A nanobody against the pyocin activator protein PrtN

The starting design was a 125-residue nanobody that sat with all three CDR loops against a largely helical face of its target, the pyocin activator protein PrtN from Rhodobacterales.

Target sequence: MDTTELLLKHYGFRPYIPLAEAGSLWGHTEKTMKDKIDSGEIRLPYFTSDGKQKSVKLVRVANIATILDQRSAEADREFAKLWS

Starting nanobody: QVQLQESGGGLVQAGGSLRLSCAASGRDISLYTIGWFRQAPGKEREFVAAIEWLLGSTKYVDSVKGRFTISRDNSKNTVYLEMNSLKPEDTAVYYCGAAHLFAADISSPDEYVYWGQGTQVTVSS

In silico complex, binder last:
């Protein structure tokens, strides 16, 4: 089971979740998540279904999985350097 | 809303082995990293090992590599620290903690938001 499937299983197979819900993976509020995404610190695009700021902000679960996989790939490269 | 309870500590002779358990309960425990830390009298809490529950990735402090093994059992919601070739300098109170999935530095105790009460490990010479 790949990372996207593991996270989807946790989120009830919803392909999009509220930004506030995703923020708990960092221990961040929705506001902190938004600020860090807007500043470029967290590479996790969010959107609203109607483009209005008051609407619920959503993120793709697959994009969360990509972030985790990128951290894992970085660890694998550092492991390979250590043993080369 | 994660609760952690350590067990398995005790007195052991140098060269001996112990297995510590960290029983986790609460919501979404699979979205946390579980770390073991230890604290000797008069010293700061020191990182020992951690395991990311979702993917099973592990990290160890250099002084325990090859001697300690961290693992998880999803059916029991429990993380284990198998400690082999124990030395008197391993004597400490051992704590397990939980950090969020995307914690920046899992070797830092400041990243851990839930803690157990600790279990004493004493290694006699």
């Amino acid at each position: 089971m790949d990372t996207t499937e593991l996270l989807l299983k946790h989120y009830g197979f919803r392909p999009y979740i509220p930004l506030a819900e995703a923020g708990s993976l960092w221990g961040h509020t929705e506001k902190t998540m938004k600020d860090k995404i807007d500043s470029g610190e967290i590479r996790l695009p969010y959107f609203t279904s109607d483009g209005k700021q008051k609407s619920v902000k959503l993120v793709r679960v697959a994009n969360i999985a990509t972030i985790l996989d990128q951290r894992s790939a970085e660890a694998d490269r550092e492991f390979a350097k250590l043993w080369s | 809303q994660v609760q952690l309870q350590e067990s398995g500590g005790g007195l052991v002779q140098a060269g001996g082995s112990l297995r510590l358990s960290c029983a986790a309960s609460g919501r979404d425990i699979s979205l946390y990293t579980i770390g073991w830390f230890r604290q000797a009298p008069g010293k700061e809490r020191e990182f020992v090992a951690a395991i990311e529950w979702l993917l099973g990735s592990t990290k160890y402090v250099d002084s325990v590599k090859g001697r300690f093994t961290i693992s998880r059992d999803n059916s029991k919601n429990t993380v284990y620290l198998e400690m082999n070739s124990l030395k008197p300098e391993d004597t400490a109170v051992y704590y397990c903690g939980a950090a969020h999935l995307f914690a920046a530095d899992i070797s830092s105790p400041d990243e851990y938001v839930y803690w157990g009460q600790g279990t004493q490990v004493t290694v006699s010479s």

Residues are numbered sequentially along each chain, not by an antibody scheme. In CDR1, Asp28 and Leu31 lay against the target's His10, while in CDR2, Leu54 and Leu55 covered the target's Leu6, Leu7 and Leu68. CDR3 residues 100 to 103 hydrogen-bonded to the target's Ser24, Leu25 and Arg71, with Phe102 settled among hydrophobic side chains.

All the structures and effects described here were computed, not measured. Each mutant was built on the best design so far, called the template, and compared with it.

1. L31N replaced a leucine that rested on the target's His10 and Leu25. The mutant was predicted to bind far worse, and no reliable complex emerged. A polar amide was probably a poor substitute for a hydrocarbon side chain against Leu25.

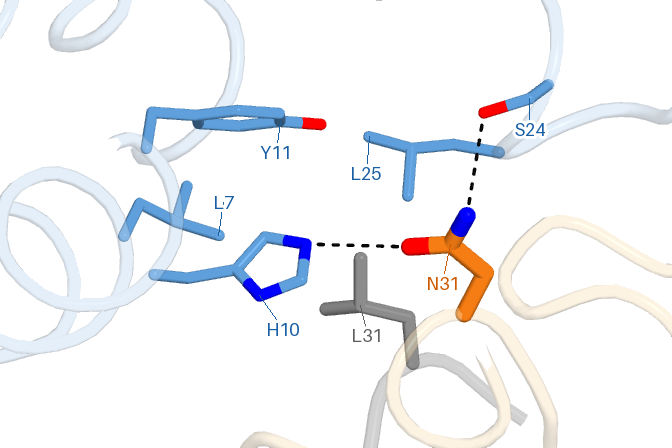
L31N near target Leu7, His10, Tyr11, Ser24 and Leu25, with the old side chain gray, the new one orange and target residues blue. In every panel, a dashed line is a polar contact in that particular model; the text goes by what most predictions agree on, which may be fewer bonds.

2. L55F+L101Y put aromatic rings in place of two leucines that touched the target's Leu68, with Leu101 also lying on target Leu25. The calculation strongly disfavored the pair and could not place the nanobody with confidence. Either ring may have been too bulky.

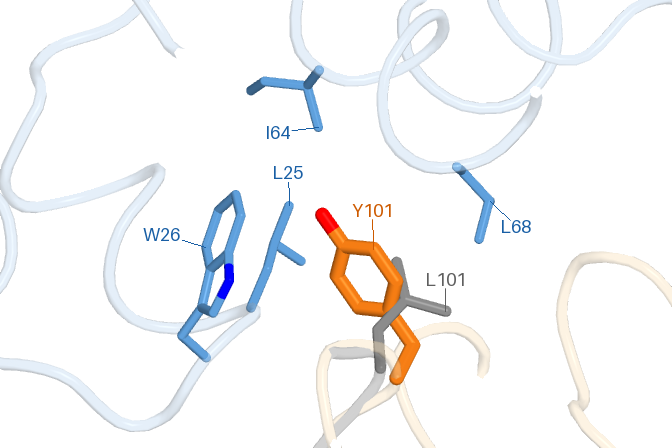
L101Y laid onto the template's pose, with target Leu25, Trp26, Ile64 and Leu68.

3. L55T+F102Y changed the leucine on target Leu68 and the phenylalanine nestled among target Leu25, Trp26, Ile64, Ile67, Leu68 and Arg71. The result was a large predicted loss, with no dependable pose. Both mutations brought a hydroxyl into greasy surroundings, where it could be costly to bury.

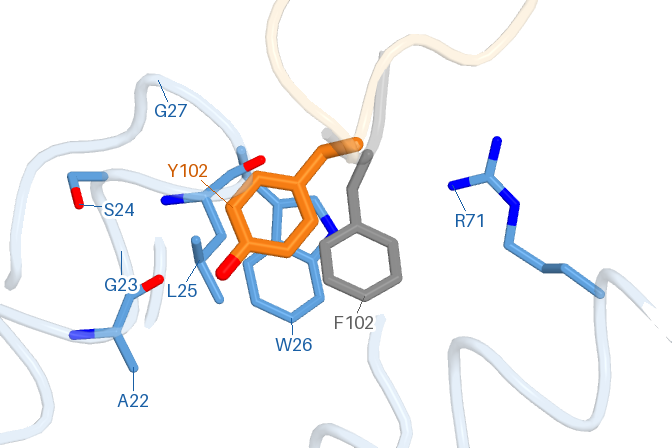
F102Y laid onto the template's pose, with target Ala22 through Gly27 and Arg71.

4. D28S+H100S shortened two residues. Asp28 had touched the target's His10, and His100 had lain on target Trp26 and Gly27 while hydrogen-bonding to the Ser24 backbone. This was predicted to diminish binding sharply, leaving the pose uncertain. One or both serines may have been too short to keep those contacts.

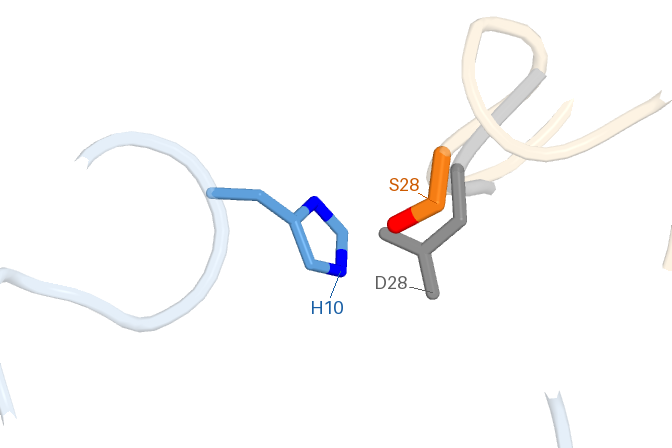
D28S laid onto the template's pose, with target His10.

5. S30E+K59M+F102M altered two residues without steady contacts, along with the phenylalanine in the hydrophobic pocket. It was predicted to bind better and became the template. Glu30 reached the target's His10, while Met59 made no lasting contact. Met102 kept most of the pocket, giving up target Ile64, and its backbone hydrogen-bonded to target Arg71. The added contact or the more flexible side chain could have helped, but neither was tested alone.

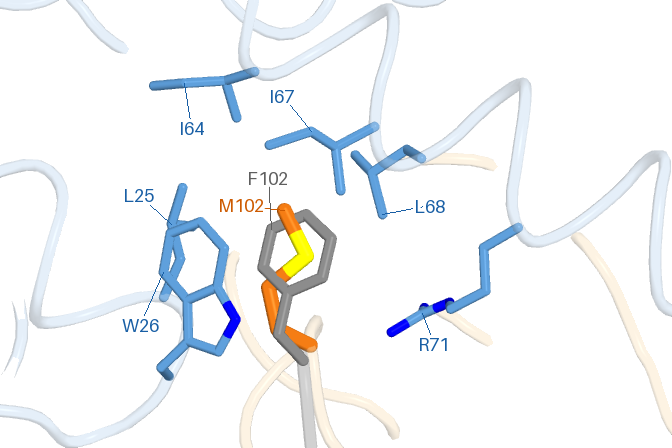
F102M among target Leu25, Trp26, Ile64, Ile67, Leu68 and Arg71.

6. L54Y+L101E replaced the leucine on target Leu6 and Leu7 and the leucine on target Leu68, whose backbone bonded to target Leu25 and Arg71. Predicted binding was far worse, and the mutant found no convincing position. A charge against hydrophobic surface was a plausible cause, although the tyrosine may have contributed.

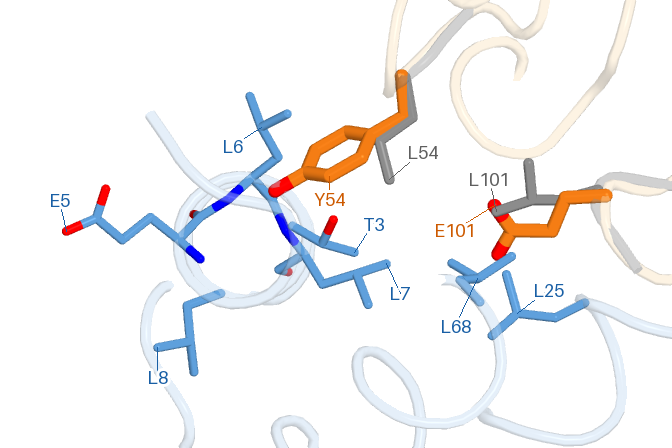
L101E and L54Y laid onto the template's pose, with target Thr3, Glu5 through Leu8, Leu25 and Leu68.

7. A103N enlarged an alanine whose backbone hydrogen-bonded to the target's Arg71. Predicted binding was essentially unchanged, so the template stayed. Asn103 only grazed target Trp26 and Arg71, and Glu30 slipped off target His10. The amide seemed to be tolerated without finding a useful partner.

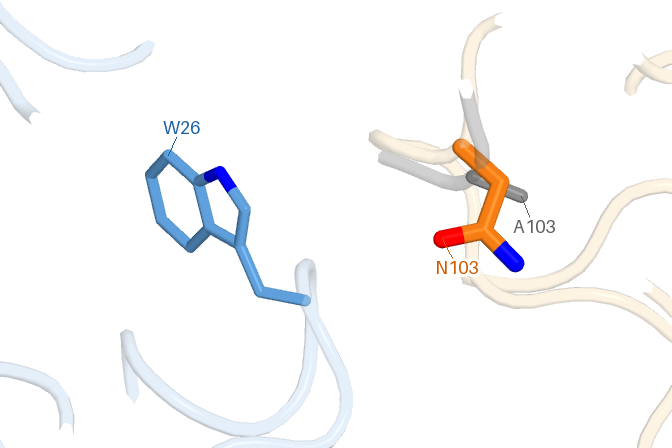
A103N beside target Trp26.

8. L54A+L55F shrank the leucine on target Leu6 and Leu7 and enlarged its neighbor, which in this template touched target Thr3. The combination was heavily disfavored by the calculation, with no trustworthy complex. Alanine probably gave up hydrophobic cover, though Phe55, also present in mutant 2, was equally suspect.

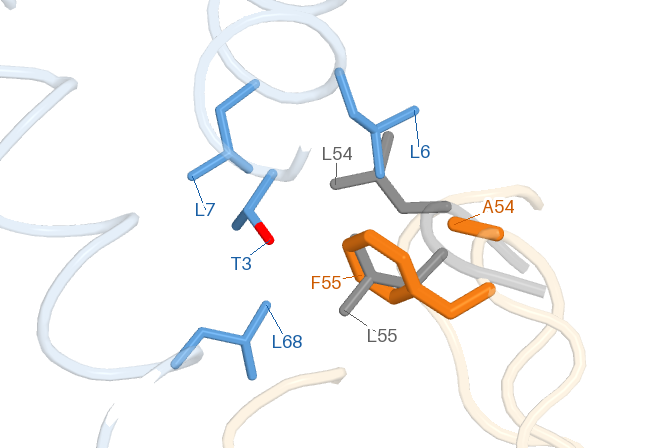
L55F and L54A with target Thr3, Leu6, Leu7 and Leu68.

9. E52M+D105G removed two acidic side chains: Glu52 brushed the target's Arg71, and Asp105 had no regular partner. A large predicted gain made this the new template. Met52 rested on target Ser72, Gly105 stayed out of contact, and the nanobody's Met59 and framework Phe47 now both met target Phe79. Shedding charge or freeing CDR3 may have let the nanobody settle against that helix, but the two mutations' shares were unknown.

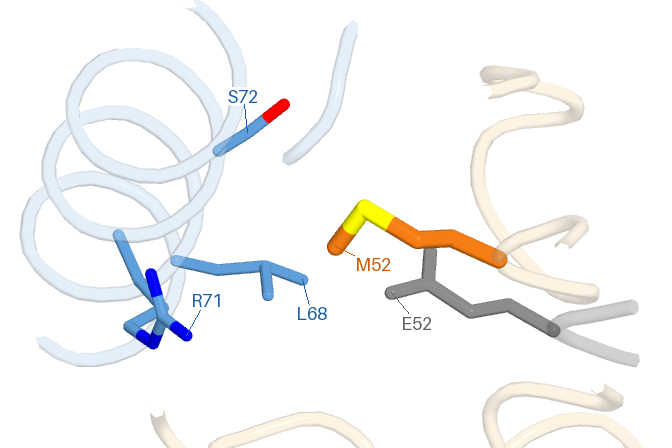
E52M with target Leu68, Arg71 and Ser72.

10. D28Q+M102Q+G105D changed the aspartate on target His10 and the methionine in the pocket, and restored an aspartate at noncontacting position 105. It was predicted to bind much worse, and its placement was unreliable. Glutamine is about the size of methionine, but its polar tip probably suited the pocket poorly. The other mutations could also have mattered.

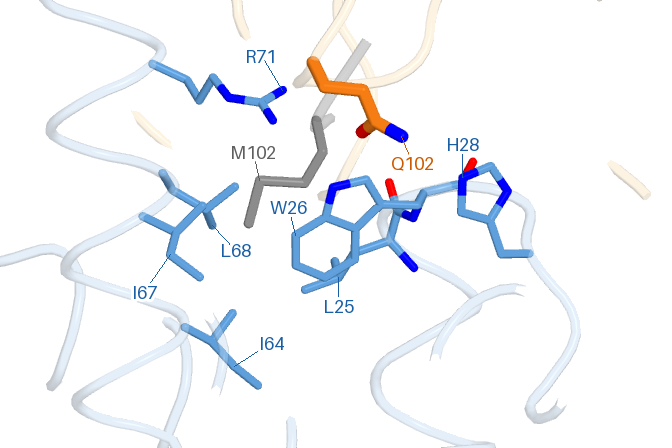
M102Q with target Leu25, Trp26, His28, Ile64, Ile67, Leu68 and Arg71.

11. M59K+M102F+I106P reverted the methionines on target Phe79 and in the pocket, and replaced an isoleucine that skimmed Phe79. The predicted loss was large. Phe102 regained target Ile64, and Lys59 and Pro106 met target Leu82 and Trp83, but Phe47 left target Phe79 and Met52 moved from target Ser72 to Leu68. The new contacts apparently did not make up for the disturbed fit around Phe79.

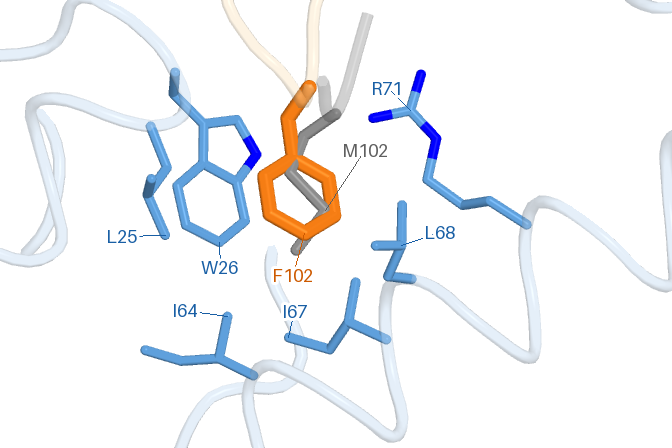
M102F among target Leu25, Trp26, Ile64, Ile67, Leu68 and Arg71.

12. M102L+I106P again changed the pocket methionine and the isoleucine at the edge of target Phe79. This was predicted to diminish binding greatly. Leu102 kept the pocket contacts and Ser57 gained a hydrogen bond to target Ser72, but Pro106 had no stable contact and Phe47 again lost Phe79. The shared proline may have distorted CDR3, though it was never tried alone.

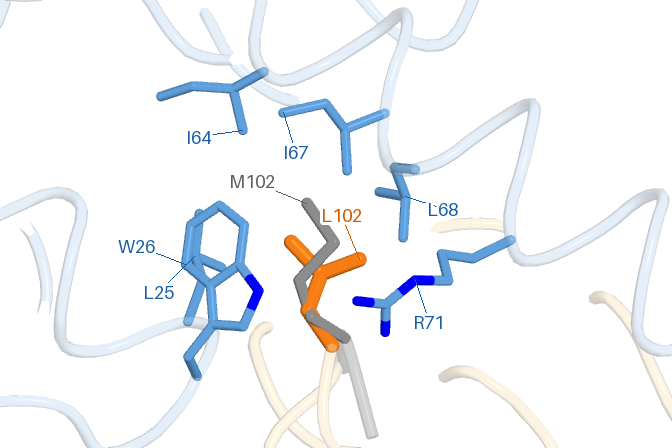
M102L among target Leu25, Trp26, Ile64, Ile67, Leu68 and Arg71.

13. E30W replaced a glutamate that now both touched and hydrogen-bonded to the target's His10. The calculation disfavored it. Trp30 spread over target His10, Tyr11 and Leu25, but the hydrogen bond vanished, and Asp28 and Leu31 both came off His10. The big ring seemed to win its contacts at its neighbors' expense.

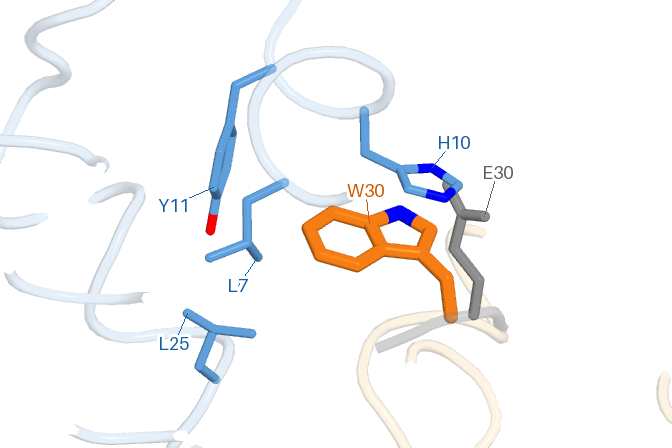
E30W with target Leu7, His10, Tyr11 and Leu25.

14. E30R+S57L reversed the charge of that same glutamate on target His10 and replaced a serine in faint contact with target Ser72. The mutant was predicted to bind far worse. Arg30 found no steady partner, and Leu57 hardly reached Ser72. Losing the bond to His10 was a likely cost, although leucine may also have been unwelcome at a polar site.

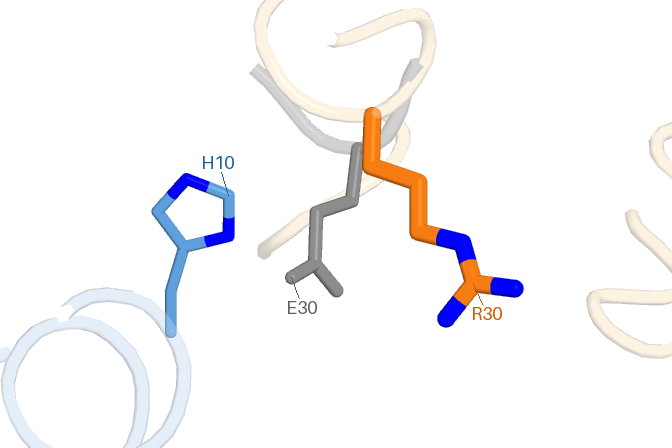
E30R beside target His10.

15. L54F+L101K+A104W changed the leucine on target Leu6 and Leu7, the leucine on target Leu25 and Leu68, and an alanine just within reach of target Arg71. A steep predicted loss followed, without a credible pose. Like glutamate earlier, lysine at 101 put a charge against hydrophobic residues, but the added rings could also have crowded the interface.

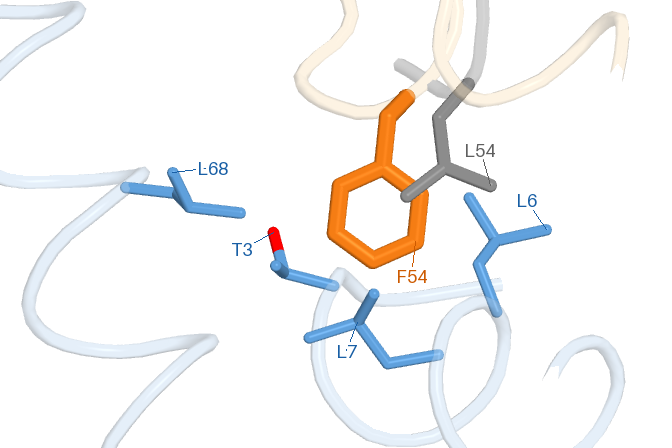
L54F with target Thr3, Leu6, Leu7 and Leu68.

16. S57K lengthened the serine that scarcely touched the target's Ser72. It was predicted to boost binding and was carried forward as the template. Lys57 lay along Ser72, hydrogen-bonded to it and formed a salt bridge with target Asp76, while Asp28 gained a hydrogen bond to target His10. Lysine appeared to supply both the reach and the charge that this stretch of helix could use.

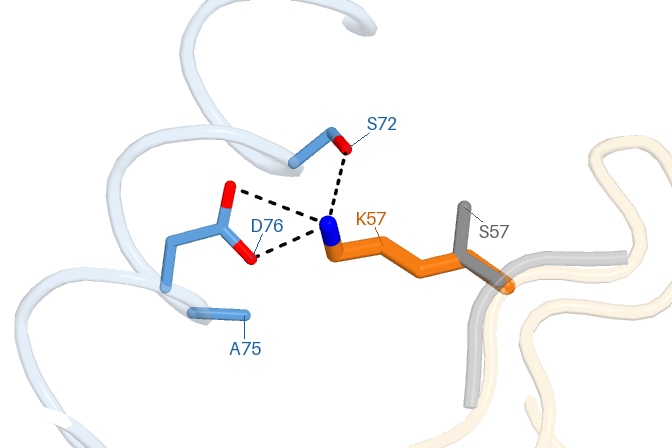
S57K with target Ser72, Ala75 and Asp76.

17. S107K replaced a serine that hydrogen-bonded to the target's Glu78. This mutant was predicted to bind worse. Lys107 made only glancing contact with Glu78, Phe47 lost target Phe79, and Met52 picked up target Leu68. Despite its complementary charge, lysine was probably too long for a spot where serine already reached.

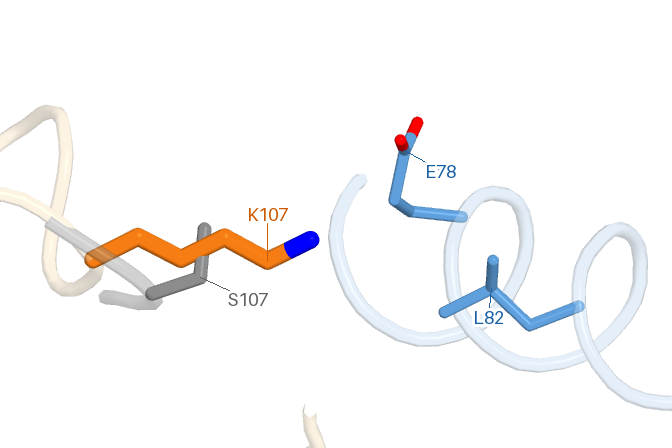
S107K with target Glu78 and Leu82.

18. L31W+L54F+M102W put aromatic rings in place of the leucine on target His10 and Leu25, the leucine on target Leu6 and Leu7, and the pocket methionine. The outcome was a predicted loss. Trp31 added a hydrogen bond to target Ser24, Phe54 extended to target His10 and Leu68, and Trp102 occupied the pocket. However, Asp28 lost target His10, and Met52 shifted from target Ser72 to Arg71. The combined bulk may have displaced better-fitting contacts.

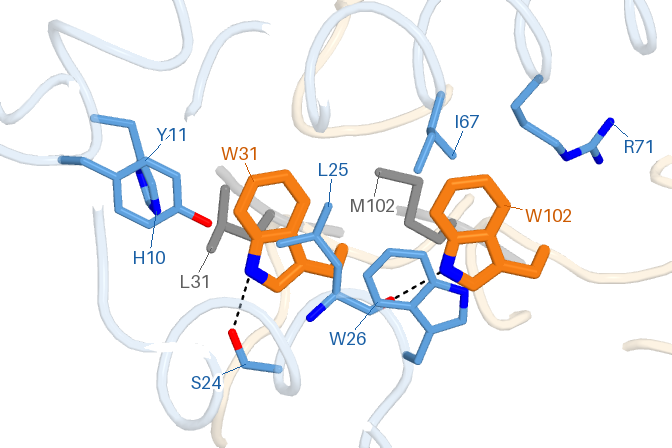
M102W and L31W with target His10, Tyr11, Ser24, Leu25, Trp26, Ile67 and Arg71.

19. L54E+M59L+M102L changed the leucine on target Leu6 and Leu7 and the methionines on target Phe79 and in the pocket. The calculation strongly disfavored it and gave no reliable arrangement. A carboxylate against two leucines was the likeliest problem, since Leu102 had kept its contacts in mutant 12, but no mutation was isolated.

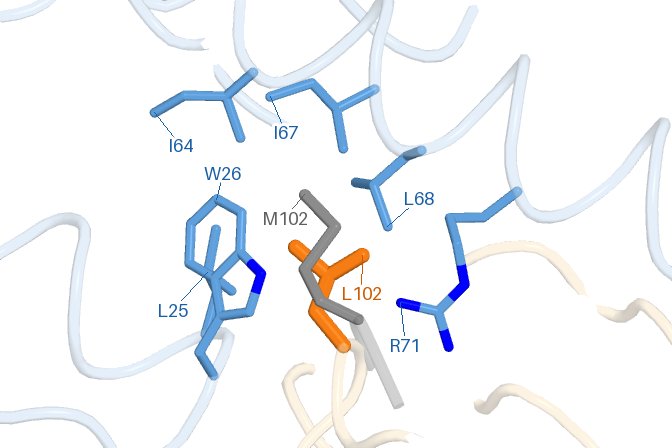
M102L with target Leu25, Trp26, Ile64, Ile67, Leu68 and Arg71.

The best design overall was mutant 16, carrying S30E+E52M+S57K+K59M+F102M+D105G. It had a confidently modelled interface and was predicted to bind far better than the start.

Final nanobody: QVQLQESGGGLVQAGGSLRLSCAASGRDIELYTIGWFRQAPGKEREFVAAIMWLLGKTMYVDSVKGRFTISRDNSKNTVYLEMNSLKPEDTAVYYCGAAHLMAAGISSPDEYVYWGQGTQVTVSS

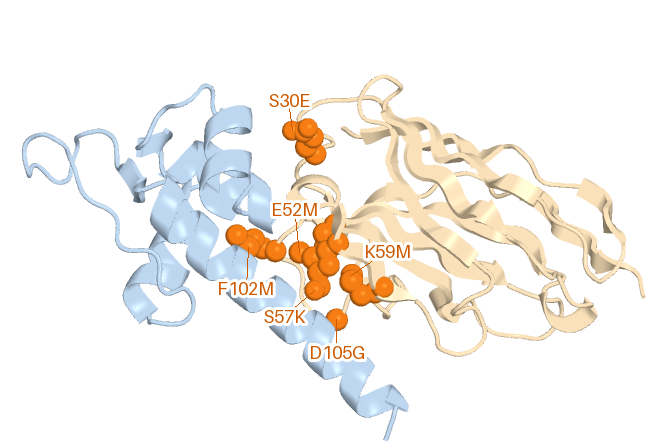
The final complex, with the target pale blue, the nanobody pale orange and side chains that differ from the start as orange spheres.

For this target, the predictions favored a hydrophobic center of moderately sized side chains. Nanobody leucines at 31, 54, 55 and 101 covered the target's Leu6, Leu7, Leu25 and Leu68, while Met102 filled the pocket beside target Trp26 and Ile67. The backbones of 101 and 102 bonded to target Leu25, with His100 alongside on target Trp26. Met52 on target Ser72, and Phe47 and Met59 on target Phe79, extended the interface, accompanied by glycine at 105.

Around that center, the predictions favored polar side chains of matching reach: Asp28 and Glu30 for target His10, Lys57 for target Ser72 and Asp76, and the short Ser107 for target Glu78. They disfavored mutants with polar, charged or bulkier residues in the center, proline at 106, or a loosened hold on target His10 or Phe79. Most of those mutants combined several mutations, so the firmest individual lessons were lysine over serine at 57, leucine over asparagine at 31, glutamate over tryptophan at 30, and serine over lysine at 107.